User: An asparagine on a helix of Cmr5, a bacterial CRISPR type III-B protein, offers its amide side chain at the site this minibinder is designed for. How should I judge replacements in the binder?

Target: MSGAIPQSRQRSLEQERAAFAWDCVQQVKKTSWASDYCQLAKGLPAMVQVNGLGQTLAFLDSKGKRQDNEHARLAADLSRWVSKHLLGSERNDLIPWITGQASAAEYRRATAEALAFLNWLRRFAEAELGGEQ

Starting binder: SDKKMQKKVLNLAKKLVEQIAKDTDDDDKVEAFRFGVKGLAALYKSSASNEAFVAKARAITNAAKELGATPAEMAIVDKIEELLDNN

The two are predicted to dock like this:
């Protein structure tokens, strides 16, 4: 095997999305706000559906204030996945791209990708961080 | 008219948020629905299409159902959806 195809190109997008979400959850497990992260993650898909991706990220930033808490971490986790998938590099803050660079079509794709990722994220958060156990 | 229906829906959406605020201590959930209703109010006050208003209102009711609406919340959701379906 020449190895010309990167490992990520042999996995489905759904598998990559799930793997990224799993890693996000594993990093949160040891924090004092893991339960709050779980609760917030459970509501984020609905928040994106109601308010859109941009307003949801702005809400998270305003609550997180770039500190070490569940709001700031979810904003960063969501931004990193969407930017990795759509832009080819991880960005902790997607708002400058949304407001300054994204076309309407790109924004719709980003929003759809955010929802797909958040479905995996909330399921893993419930399994690993929440009080469901 | 569309504006008459929209005003009724907007008033019910405000009541829905008040009911959600009574039914949960999740401040993030309550704030998300408040932002959503502010957006619905903006569509009502603007020259935005009725289709845009209806789509936003359904996004609000669908989110309430997805997050496990209480019986009191569902009573309001059902009234909103009936108005939207009959227009």
């Amino acid at each position: 095997m020449s190895g010309a195809i990167p490992q990520s190109r042999q996995r489905s997008l759904e598998q990559e999305r799930a793997a990224f979400a799993w890693d996000c959850v594993q990093q949160v497990k040891k924090t004092s706000w893991a339960s709050d992260y779980c609760q917030l993650a459970k509501g984020l898909p609905a928040m994106v559906q109601v308010n859109g991706l941009g307003q949801t990220l702005a809400f998270l930033d305003s609550k997180g204030k770039r500190q070490d808490n569940e709001h700031a971490r979810l904003a960063a986790d969501l931004s990193r996945w969407v930017s990795k998938h759509l832009l080819g590099s991880e960005r902790n803050d997607l708002i400058p791209w949304i407001t300054g660079q994204a076309s309407a079509a790109e924004y719709r794709r980003a929003t759809a990708e955010a929802l797909a990722f958040l479905n995996w994220l909330r399921r893993f958060a419930e399994a690993e961080l929440g009080g469901e156990q | 008219s569309d504006k008459k229906m929209q005003k009724k829906v907007l008033n019910l959406a405000k009541k829905l948020v008040e009911q959600i605020a009574k039914d949960t201590d999740d401040d993030d959930k309550v704030e998300a629905f408040r932002f959503g209703v502010k957006g619905l109010a903006a569509l009502y006050k603007s020259s935005a299409s009725n289709e845009a208003f209806v789509a936003k209102a359904r996004a609000i009711t669908n989110a309430a159902k997805e997050l496990g609406a209480t019986p009191a919340e569902m009573a309001i959701v059902d009234k909103i959806e009936e108005l939207l379906d009959n227009n």

Model: Compare each variant with the template, the best design so far. Every structure and binding outcome here is computed, not measured. Initially, binder helix 2 hydrogen-bonds through its backbone to that asparagine, target N51, while helix 3 meets target A46, V50 and R122.

User: What does A63D do? In helix 3, A63 rests against target A46.

Model: Predicted affinity falls sharply, and no reliable pose emerges. A carboxylate is probably costly to bury against this nonpolar patch.

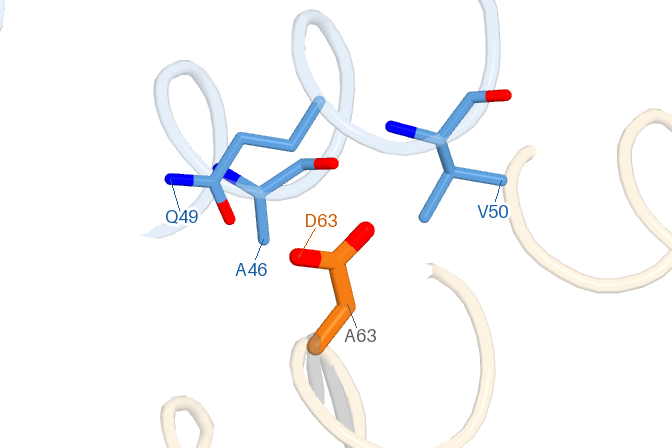
A63D laid onto the template's pose, with the old side chain gray, the new one orange, and target A46, Q49 and V50 blue. These views use one predicted model apiece and draw its polar contacts as dashes; the text counts only contacts that most of the models share.

User: In helix 2, D28 touches target L40, F59 and H71, hydrogen-bonding to the histidine. What about D28L?

Model: It is predicted to be harmless but no help, so the template stays. Leucine contacts target L40, G43, L44 and F59, while the H71 bond and binder E31's salt bridge to target K63 disappear. New packing may offset the polar losses.

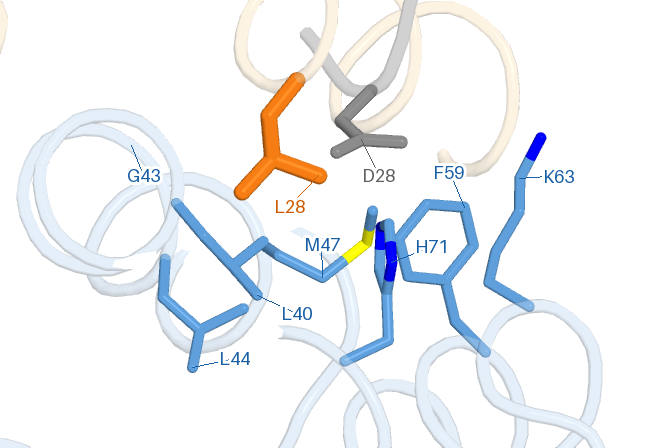
D28L among target L40, G43, L44, F59 and H71.

User: K56 in helix 3 hydrogen-bonds to the backbone of target V50. How does K56V fare?

Model: Predicted affinity decreases. The binder's placement becomes uncertain, plausibly because valine's side chain cannot donate that bond.

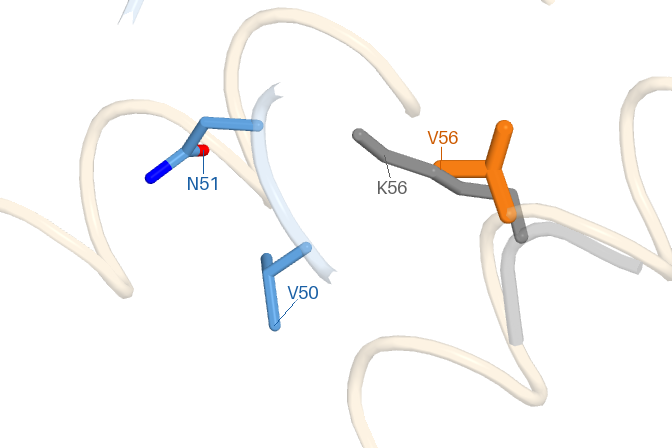
K56V beside target V50 and N51.

User: And G36H, where helix 2's backbone bonds to target N51?

Model: That is expected to reduce affinity greatly. No dependable pose remains, suggesting that a side chain here blocks the close approach glycine allows.

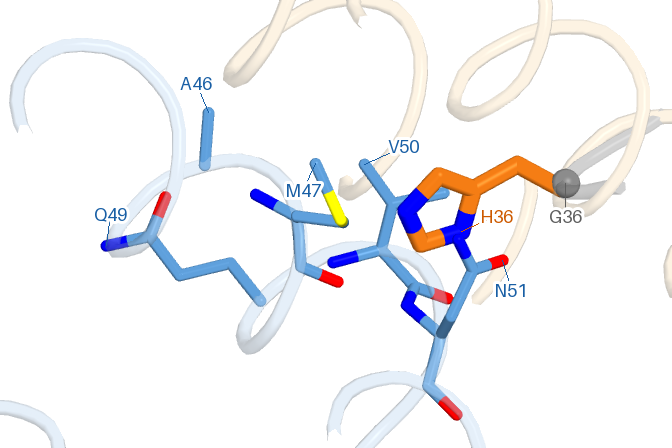
G36H laid onto the template's pose near target M47, V50 and N51.

User: Can K56Y stand in for the lysine that reaches target V50?

Model: It is predicted to be harmful, and the docking is unsettled. Tyrosine can donate a hydrogen bond, but its rigid ring may not deliver the donor where flexible lysine does.

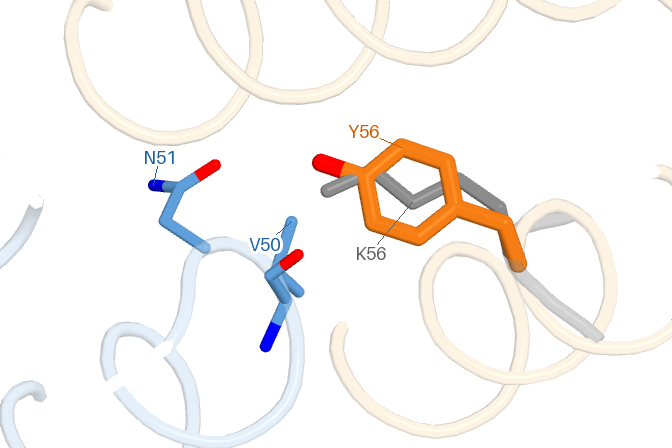
K56Y laid onto the template's pose by target V50 and N51.

User: What if A63W replaces the small contact with target A46?

Model: Predicted affinity drops steeply, with no convincing arrangement of the complex. The indole is probably too large for the space between the helices.

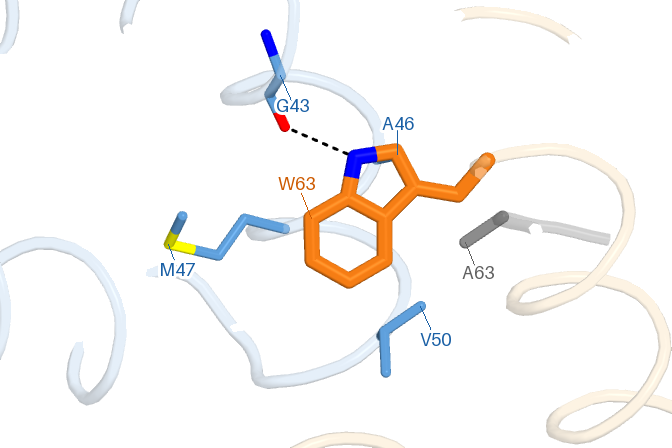
A63W with target G43, A46, M47 and V50.

User: How about A63L, an aliphatic side chain facing target A46?

Model: This variant is far inferior by the score. It has no trustworthy pose, so being nonpolar apparently does not make up for extra bulk here.

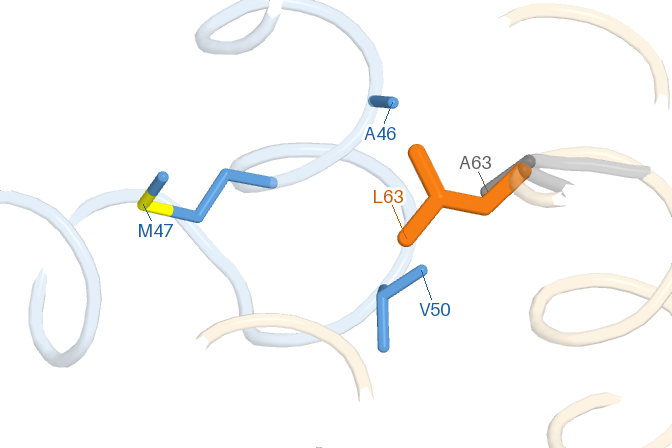
A63L laid onto the template's pose near target A46, M47 and V50.

User: And A63V at that same contact?

Model: Predicted affinity holds about level, and the template keeps alanine. Valine meets target Q49 and V50 instead of A46. Binder F35 gains contact with target M47, and K56 bonds to target N51, but binder D28 and E31 leave target F59, and the bond to target H71 goes. A compact branch seems to fit through a shift in the interface.

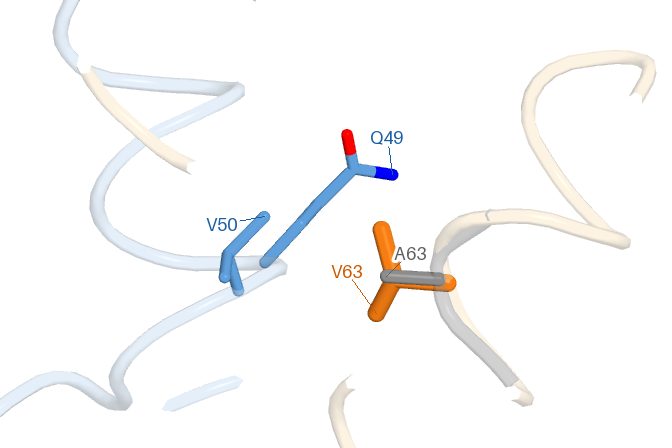
A63V by target Q49 and V50, with the old binder laid onto the new pose.

User: What happens when A63Y exchanges the methyl beside target A46 for a phenol?

Model: Predicted affinity falls, and the binding mode is unclear. Crowding is again likely, though the contacts don't explain why tyrosine costs less than leucine.

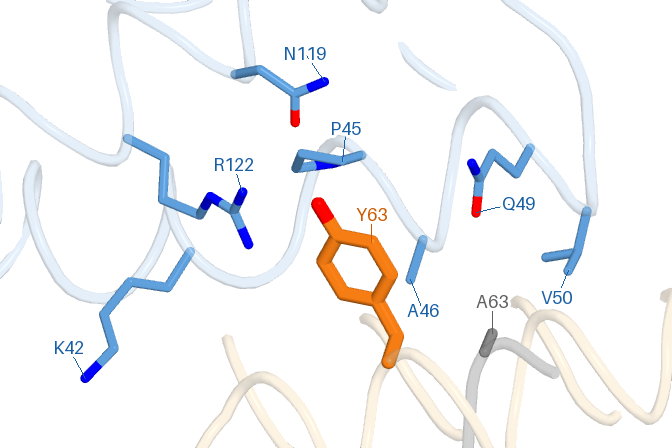
A63Y amid target K42, P45, A46, Q49 and R122.

User: Back at the lysine bonded to target V50, what does K56L do?

Model: It is predicted to be very harmful. The binder finds no definite position, consistent with losing the amine that bonds to the target's backbone.

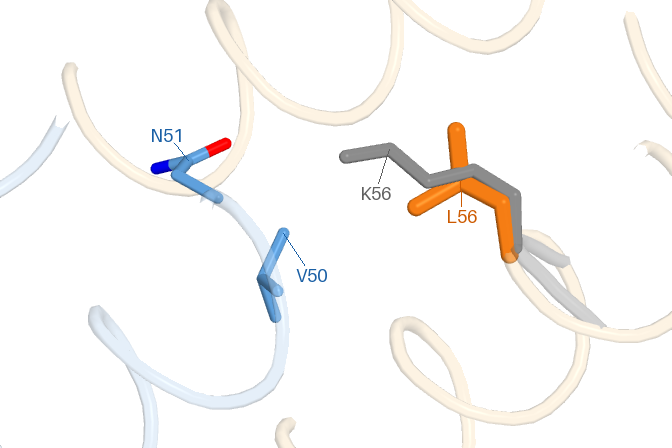
K56L laid onto the template's pose beside target V50 and N51.

User: D26, in a binder loop, only grazes target Q39. Does D26L matter?

Model: Predicted affinity is essentially unchanged, so aspartate stays. Leucine makes no lasting target contact, binder A63 shifts from target A46 to V50, and binder D28 leaves target L40. The position seems too peripheral to reward a hydrophobic group.

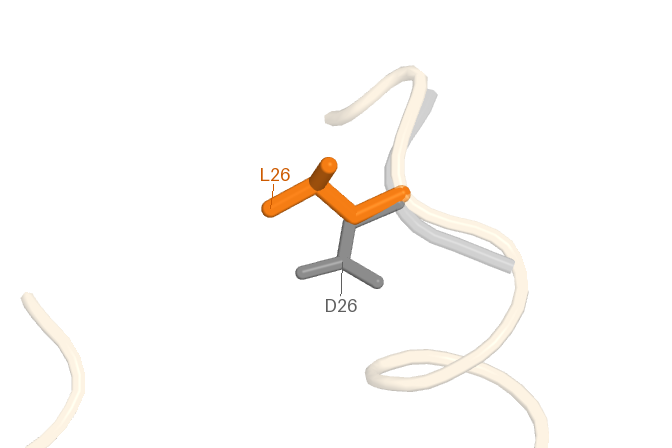
D26L, with the old binder laid onto the new pose and no target residue near enough to draw.

User: A32 in helix 2 lies against target M47, and its backbone bonds to target N51. What about A32L?

Model: Predicted affinity rises substantially, and this variant becomes the template. Leucine keeps both interactions and also reaches target A46, which binder A63 gives up, while binder A59 settles against target V50. The longer side chain probably fills nonpolar space that alanine leaves empty.

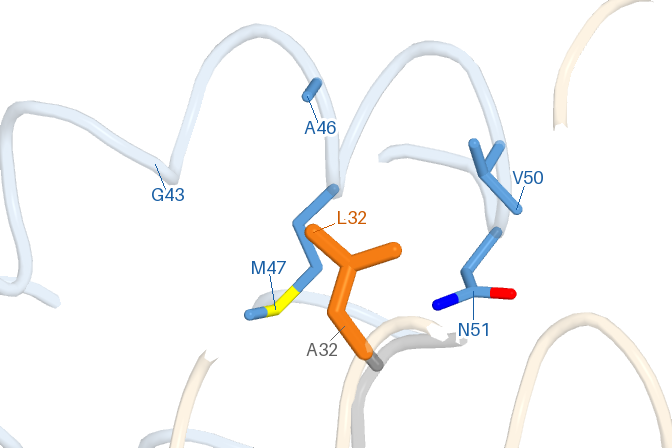
A32L with target A46, M47, V50 and N51.

User: On this template, L67 in helix 3 leans on target A46. How does L67Q compare?

Model: It is expected to reduce affinity, so L67 stays. Glutamine only brushes target G43, A46 and M47, and its polar amide likely covers this patch less well.

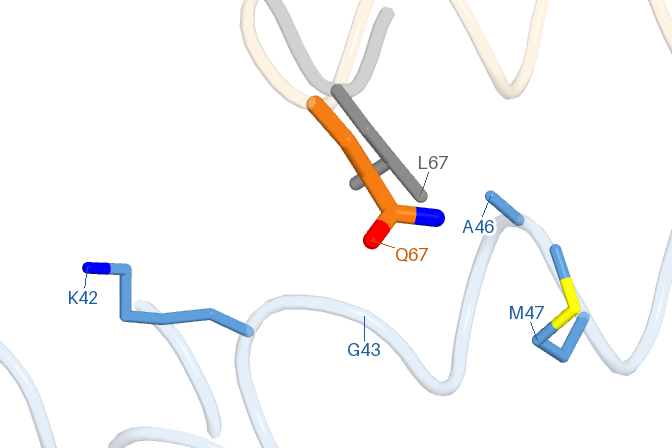
L67Q near target K42, G43, A46 and M47.

User: With L32 in place, what does G36H do at the backbone contact with target N51?

Model: Predicted affinity again decreases sharply. The pose is unreliable, so improved packing nearby apparently makes no room for histidine.

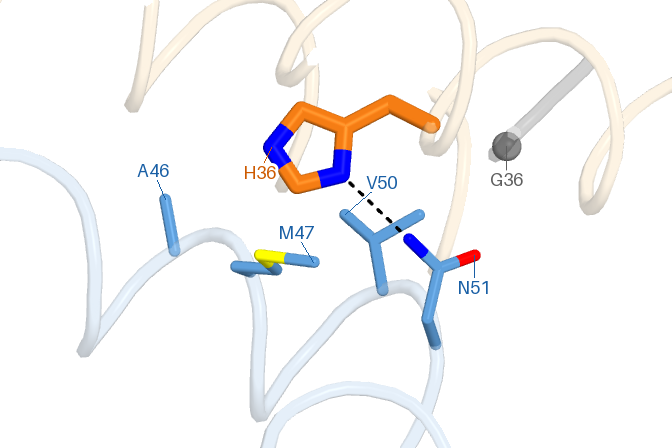
G36H beside target A46, M47, V50 and N51.

User: F35 in helix 2 makes only glancing contact with target N51. And F35L?

Model: It is expected to enhance affinity, and joins A32L in the template. Leucine sits against target N51 and Q55, while binder L32 reaches target F59 and binder F33 meets target M47. Removing the ring may let the helix seat more snugly.

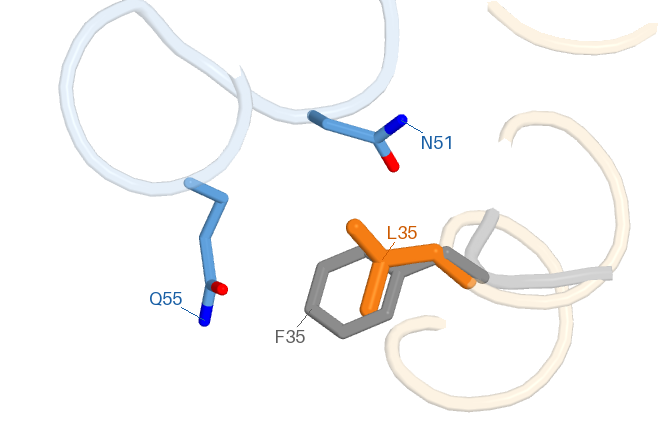
F35L with target N51 and Q55.

User: What of K56M, another long, flexible side chain where lysine bonds to target V50?

Model: Predicted affinity falls far below the template's, with no well-defined complex. Methionine resembles lysine in shape but lacks its charged donor, so reach alone appears insufficient.

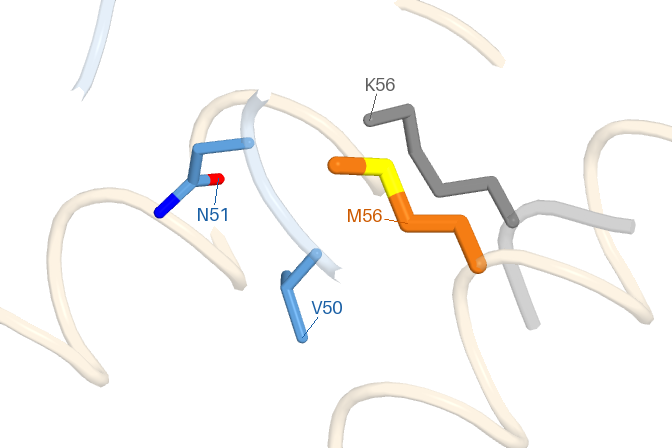
K56M next to target V50 and N51.

User: Which design ranks highest, and what does this target want?

Model: The variant carrying A32L and F35L leads, with a confidently modelled interface and predicted affinity far above the start's.

Its sequence: SDKKMQKKVLNLAKKLVEQIAKDTDDDDKVELFRLGVKGLAALYKSSASNEAFVAKARAITNAAKELGATPAEMAIVDKIEELLDNN

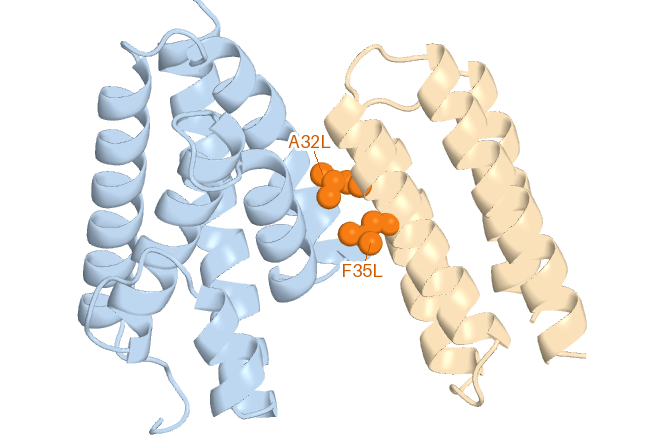
The whole final complex, target pale blue and binder pale orange, with the A32L and F35L side chains as orange spheres.

The predictions favor leucine at binder position 32 against target M47 and F59, at 35 against target N51 and Q55, and at 67 against target A46. They also favor keeping binder G36, whose backbone bonds to target N51, and K56, which bonds to target V50's backbone. Position 63 does best with alanine or valine.

Around this center, binder F33 covers target M47, and A59 and I60 cover target V50. Binder D28 and E31 form salt bridges with target K63, and binder E66 with target R122. Of these supporting residues only D28 is varied, and like D26 it accepts leucine without predicted gain. The predictions argue against histidine at 36, glutamine at 67, aspartate or bulky side chains at 63, and trading the lysine at 56 for a hydrophobic or aromatic residue.